# Mutating a nanobody against a DUF5397 family protein

The target was a DUF5397 family protein from Acidithiobacillus.

Target sequence: MPPLLENVLYNHEIRRVPMQPHIAGFPHPELIGTFRQFGPFGIPYQILKEGHDTVKGWTVEIEVPQTGERLEYPLKDALDDPEAR

Starting nanobody, numbered sequentially along the chain: EVQLVESGGGLVRAGGSLRLSCAASLRLDEDSLNISGWFRQDPGKEREFVAAIIGSSGTTSYPDSVKGRFTISKDNARNAVYLQMNNLKPEDTAVYYCAVLQIWSELFIIYIYWGQGTQVTVSS

Co-folded model of the target and the binder:
Amino acid sequence: MPPLLENVLYNHEIRRVPMQPHIAGFPHPELIGTFRQFGPFGIPYQILKEGHDTVKGWTVEIEVPQTGERLEYPLKDALDDPEAR
Amino acid sequence: EVQLVESGGGLVRAGGSLRLSCAASLRLDEDSLNISGWFRQDPGKEREFVAAIIGSSGTTSYPDSVKGRFTISKDNARNAVYLQMNNLKPEDTAVYYCAVLQIWSELFIIYIYWGQGTQVTVSS
């Protein structure tokens, strides 16, 4: 559940997600199905599918295999995250 | 802003034990995915992952180099994360850092917080 539904200015950079952005094509379809890990933390996640194209960039939907949790995750951070096995 | 403060480092003989503590200045929000971890760094080398724990499930992860000897745990009441280090070896000598990754998926925000480090020295 989103905390307090604050789709406005948060912490630093995230603003309200635009209503239904037109998807101009997910820029990294090769990532779908691959595994990465959360930064240096050694916890793997799988990129399940493209998410949304926001004003701050694309997102992906990921799953944490160890917990079954699914969440939307910034593509820019997924690209910076190390590959996992 | 979250600040992390490590403690419990020191000098110990090989085969000994130490328990590191990491206190967070603010309680981490339960509506975010939180991963707490310990890392270590020798002079001139890259920072090495040592242990992680997922806040929601308590699931842990360790590299083979410490598996079976080190245990990460957390105490939500004290807002603290611990690293129990047993059967210490000289090669475990390093500065140990606490870190927390906080993911706010609905906000598309990821934060990583780092402590300032605590020295662990294991003498033969």

All structures and binding outcomes here were predicted by a model, and none was measured.

## Step 1: V100→L

V100, in the binder's CDR3, only grazed target F41. Lengthening it to leucine left the modelled interface about the same. L100 made the same marginal contact, which suggested that the extra carbon found nothing to fill. The starting sequence remained the working design.

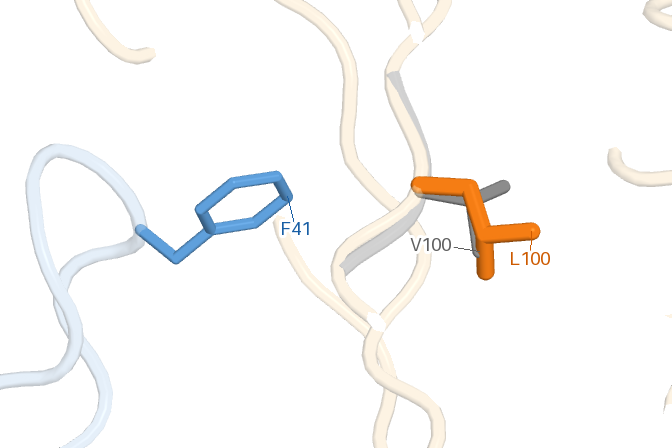
V100→L beside target F41, with the old binder laid onto the new pose, the old side chain gray, the new one orange and the target blue. In every panel, a dashed line is a polar contact in that particular model; only those that persist from model to model count as bonds in the text.

## Step 2: L107→F/Y111→I

Neither L107 nor Y111, both in CDR3, had a consistent partner on the target. The double mutant was expected to bind about as well as the working design, and it was not kept. F107 just brushed target K56, while I111 made no lasting contact. These hydrophobic replacements probably buried too little surface to matter.

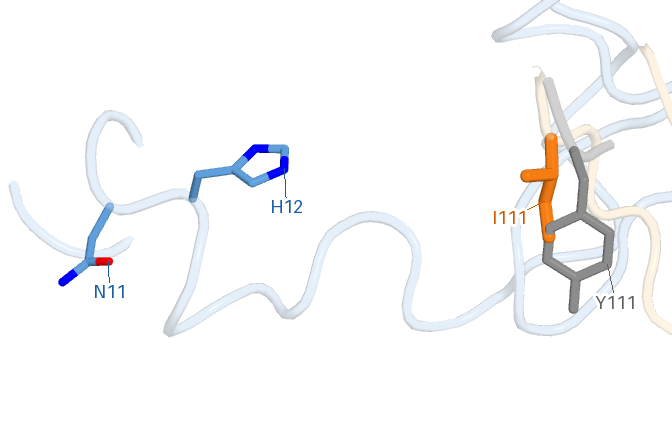
Y111→I, shown with target N11 and H12.

## Step 3: A99→L/Y111→D

In CDR3, A99 rested against target F41, whereas Y111 had no regular contact. With leucine and aspartate in their places, the nanobody was expected to be a much weaker binder, and both mutations were dropped.

The model could not place this variant reliably, so no new contacts could be read. Leucine may have been too large for the space that alanine's methyl group occupied beside target F41, although the new charge at binder position 111 could also have contributed.

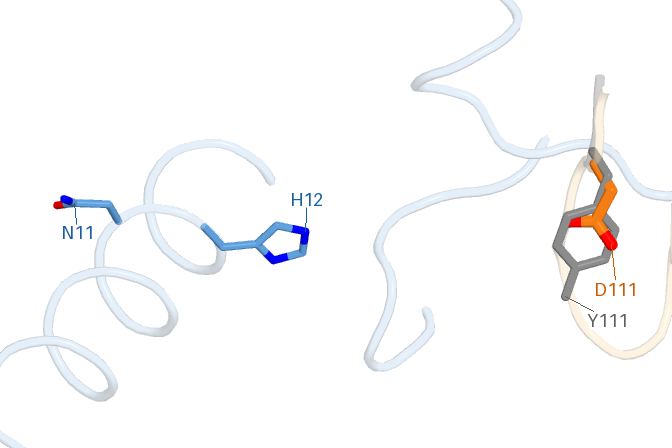
Y111→D, shown with target N11 and H12.

## Step 4: E106→V

This mutation replaced a CDR3 glutamate that made no persistent contact with the target. Predicted binding hardly moved, and the working design kept E106. Valine found no partner either, so charge at this position seemed to matter little.

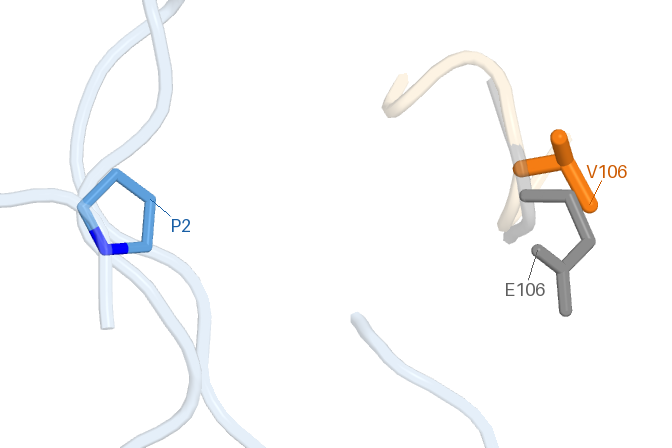
E106→V, shown with target P2.

## Step 5: S61→R/F108→D

S61 in CDR2 formed a hydrogen bond to the backbone of target G42, and F108 in CDR3 lay against target T54, T59 and E72. The modelled interface deteriorated sharply when both were mutated, and the pair was discarded.

No dependable complex emerged, and either mutation could have been responsible. Arginine is far longer than serine and may not have fitted so close to the target backbone. Aspartate would have brought a negative charge near the acidic target E72.

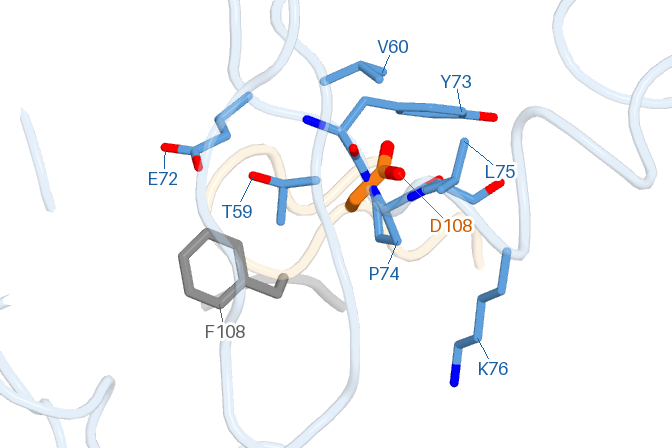
F108→D laid onto the earlier pose, with target residues including T59, E72, Y73 and P74.

## Step 6: L107→E/F108→T

Binder L107 had no stable contact, while its neighbor F108 covered target T54, T59 and E72. This variant was expected to be a stronger binder, and it became the working design.

The backbone of E107 now formed a hydrogen bond with target K56, and T108 lightly touched target K56, T59 and P74. The aromatic ring was evidently dispensable in this setting. Because the new bond used the main chain, the gain may have come from the loop settling differently, but neither mutation could be credited alone.

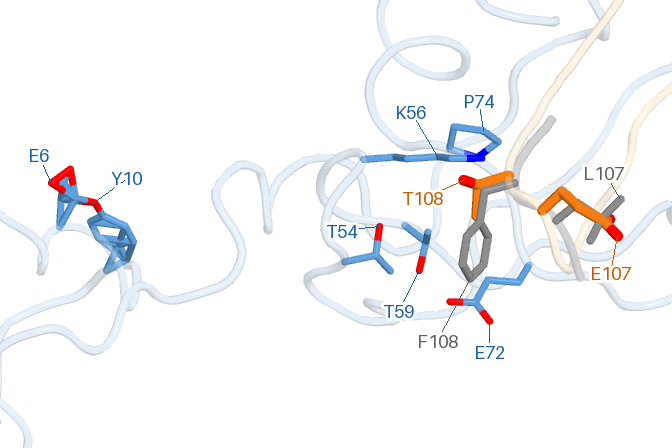
L107→E/F108→T, with target residues including T54, K56, T59, E72 and P74.

## Step 7: S56→K/T60→D

In CDR2, S56 was hydrogen-bonded to target E69, and T60 skimmed target Q66. With the two charged replacements, the modelled interface deteriorated, so neither was kept.

Binder K56 made only slight contact with target E69, D60 had no steady partner, and binder S105 lost its packing against target L71. Lysine near glutamate might seem attractive, but no salt bridge appeared. The likely cost was trading a short, well-placed hydroxyl for a flexible chain, though D60 may have shared the blame.

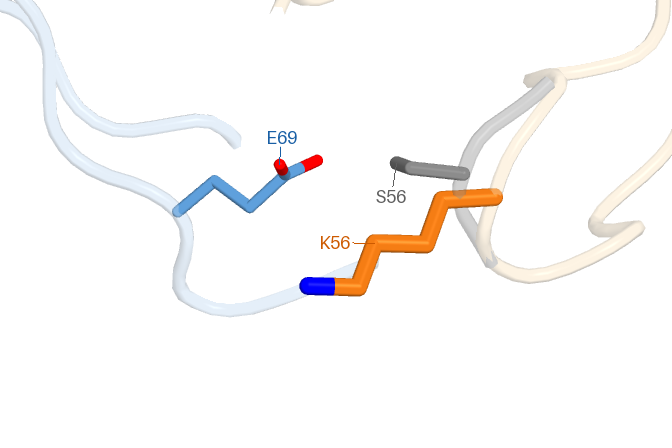
S56→K, shown with target E69.

## Step 8: E107→I/T108→D

Binder E107 held target K56 through a backbone hydrogen bond, and T108 sat loosely by target K56, T59 and P74. Mutating both gave a design expected to be a far weaker binder, and it was set aside.

I107 lacked the hydrogen bond and merely brushed target K56. D108 packed against target T59, with its carboxylate close to that of target E72. Charge repulsion would fit both this result and step 5, although each time the aspartate came with another mutation.

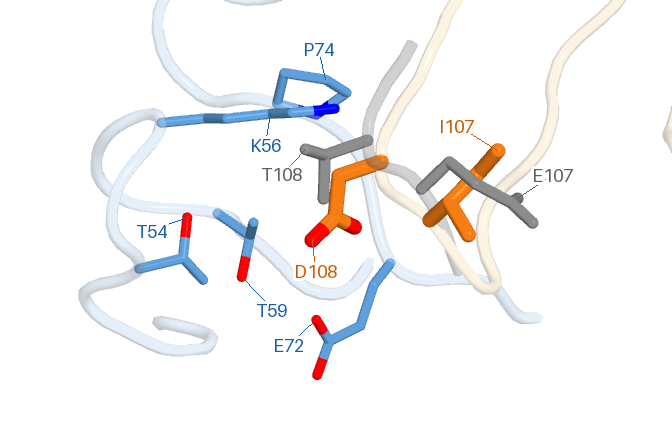
E107→I/T108→D, with target T54, K56, T59, E72 and P74.

## Step 9: I54→V/I109→Y

I54 in CDR2 leaned on target I43 and T67, while I109 in CDR3 scarcely reached target K56. The modelled interface deteriorated greatly, and the working design stayed as it was.

The nanobody adopted a different pose. V54 only grazed target L5 and L9, whereas Y109 packed against target T54, T59 and E72 and hydrogen-bonded to the E72 backbone. Shortening the CDR2 side chain may have loosened the original fit, or tyrosine may have favored a competing one. New contacts at one residue did not guarantee a better complex.

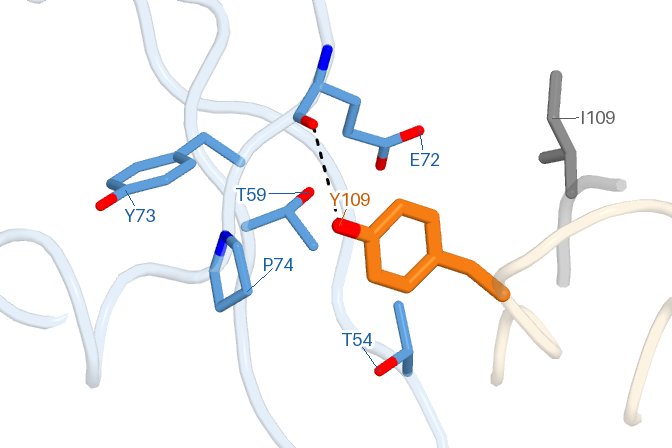
I109→Y with target T54, T59, E72, Y73 and P74, the old binder laid onto the new pose.

## Step 10: G37→Y

G37 in CDR1 made only glancing contact with target F41. With tyrosine there, the nanobody was expected to be a much weaker binder, so glycine stayed.

The model found no convincing arrangement for the complex, and here a single mutation was responsible. Binder I35, F39, F49, A99 and L101 all packed against target F41 in the starting design. Glycine, lacking a side chain, probably left room among them for the target's ring, and tyrosine would have taken up that room.

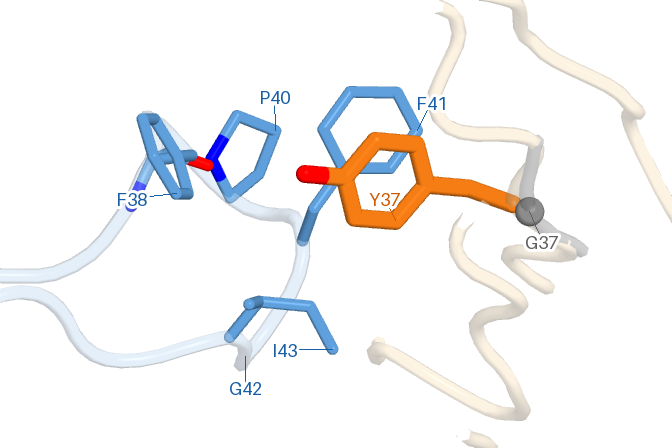
G37→Y laid onto the earlier pose, with target F38, P40, F41, G42 and I43.

## Step 11: G37→Y/S105→A

The same mutation beside target F41 was paired with one at S105 in CDR3, which touched target L71 and hydrogen-bonded to the backbone of target E72. Again the modelled interface deteriorated severely, and the variant was dropped.

Its pose was unreliable. Since G37→Y had been enough to cause this alone, the step showed only that alanine did not rescue it.

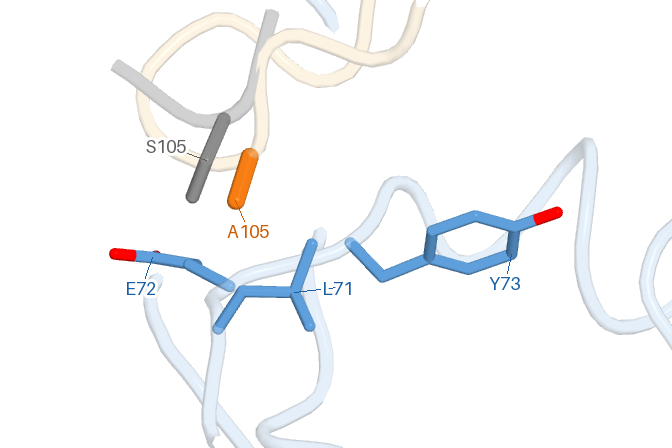
S105→A laid onto the earlier pose, with target L71, E72 and Y73.

## Step 12: L33→F

L33 in CDR1 sat against target F38 and L71. Phenylalanine improved the modelled interface and was carried into the working design.

F33 kept both partners and also reached target V64 and E69. Elsewhere, binder T108 gained packing against target Y73 and P74, while binder S105 lost its contacts with target L71 and E72, and binder E107 lost its bond to target K56. The broader ring probably covered this largely hydrophobic patch well enough to outweigh those losses.

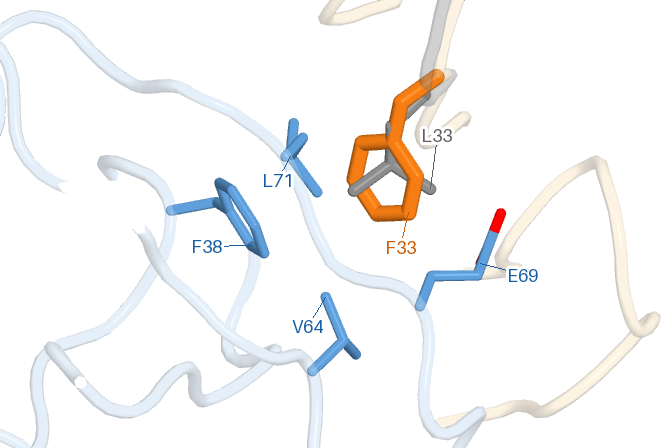
L33→F with target F38, V64, E69 and L71, the old binder laid onto the new pose.

## Step 13: F33→Y/I103→K

Binder F33 contacted target F38, V64, E69 and L71, and I103 in CDR3 contacted target F38, L71 and Y73. The double mutant was expected to be a far weaker binder and was not retained.

No trustworthy pose was obtained. Both mutations brought polar groups to a greasy surface, where shedding water is costly without a partner to bond to. Burying lysine's charge seemed the likelier problem, but the tyrosine hydroxyl was not tested separately.

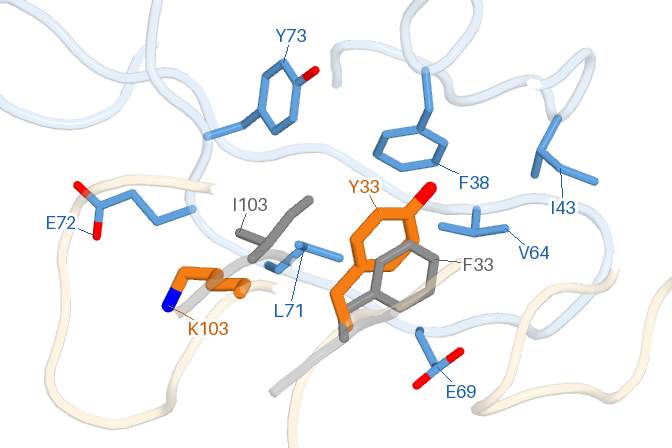
F33→Y/I103→K laid onto the earlier pose, with target residues including F38, V64, E69, L71 and Y73.

## Step 14: S57→N/S105→R

S57 in CDR2 lightly touched target T67, and S105 in CDR3 by now had no consistent contact. The modelled interface improved, and both mutations joined the working design.

N57 hydrogen-bonded to the backbone of target Q66 and packed against target T67. R105 formed a salt bridge with target E69 and lay against target L71. Meanwhile, binder I103 lost its packing with target L71, as did binder T108 with target Y73. The longer side chains apparently reached partners that the serines could not, though their separate contributions remained unknown.

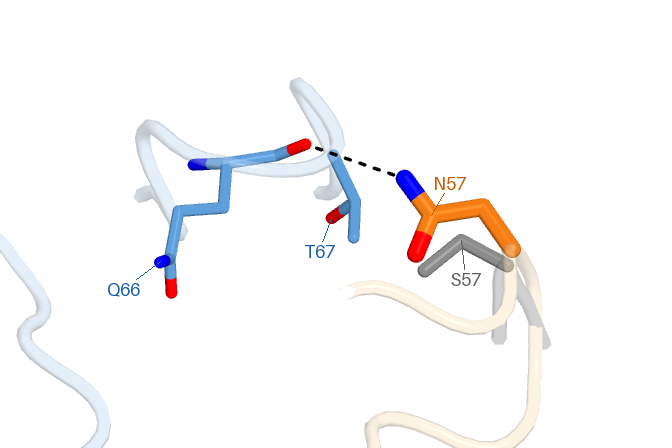
S57→N, shown with target Q66 and T67.

## Step 15: E30→T/L101→Y

E30 in CDR1 had no lasting contact, whereas L101 in CDR3 nestled against target F38 and F41. A much weaker binder was expected from this pair, and it was discarded.

The model did not settle on a credible complex. Tyrosine may have been too bulky or too polar for the space by the two target rings, although an effect of E30→T on its loop could not be excluded.

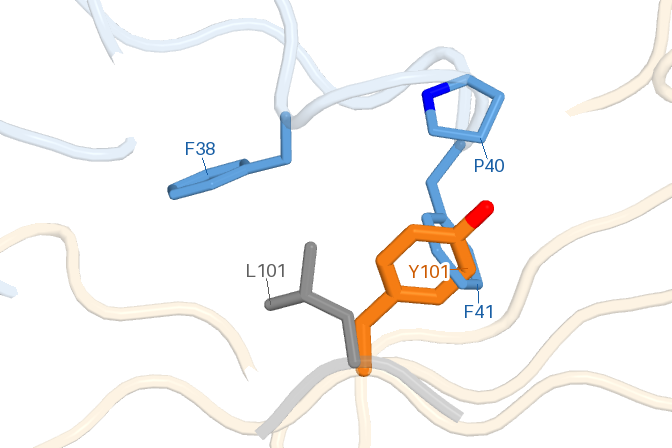
L101→Y laid onto the earlier pose, with target F38, P40 and F41.

## Step 16: I103→V

In the working design, I103 touched target F38 and Y73. Trimming it to valine left predicted binding essentially unchanged, so isoleucine was retained.

V103 packed against target L71 and Y73. Binder T108 regained target Y73, while binder R105 lost its packing with target L71. These small exchanges probably balanced out, with the site accepting either branched hydrophobic residue.

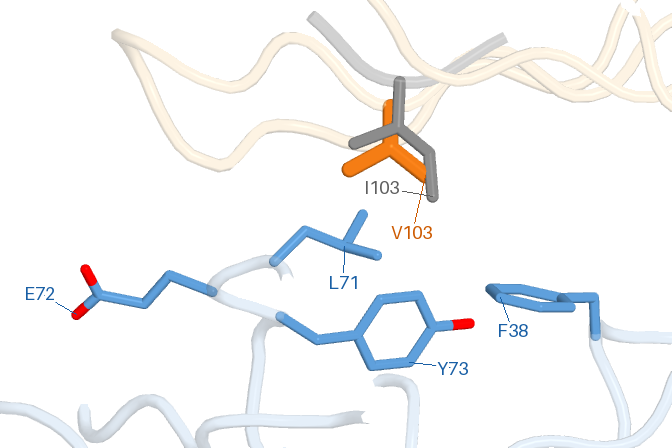
I103→V, shown with target F38, L71, E72 and Y73.

## The final design

The best design was the one from step 14, carrying L33→F/S57→N/S105→R/L107→E/F108→T. It was expected to be a far stronger binder than the starting nanobody, and its interface was modelled with confidence.

Final sequence: EVQLVESGGGLVRAGGSLRLSCAASLRLDEDSFNISGWFRQDPGKEREFVAAIIGSNGTTSYPDSVKGRFTISKDNARNAVYLQMNNLKPEDTAVYYCAVLQIWREETIIYIYWGQGTQVTVSS

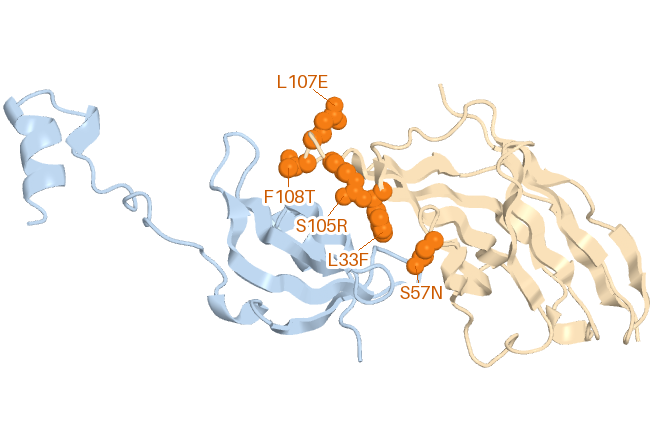
The whole final complex, with the target pale blue, the binder pale orange and the side chains that differ from the start as orange spheres.

## What this target wanted from a binder

The predictions favored a hydrophobic core around target F38, F41 and I43, supplied by binder I35, F39, F49, A52, I54, A99 and L101. Next to it, they preferred phenylalanine to leucine at binder position 33 and accepted isoleucine or valine at 103. Binder I110 packed against target Y73, P74 and D77, but like several core residues it was never varied.

Around that core, the favored designs had polar groups matched to specific partners. Binder S56 and R105 engaged target E69, while binder N57 and S61 bonded to the backbone of target Q66 and G42, respectively. A small, neutral threonine at binder position 108, introduced together with E107, ended up against target T59 and E72.

The clearest thing to avoid was bulk near target F41, where binder position 37 favored glycine over tyrosine. Paired mutations suggested, less directly, avoiding larger residues at binder positions 99 and 101, charge at 103, long basic side chains at 56 and 61, and an acid at 108 beside target E72. The predictions also disfavored I54→V/I109→Y, which moved the nanobody into a different pose.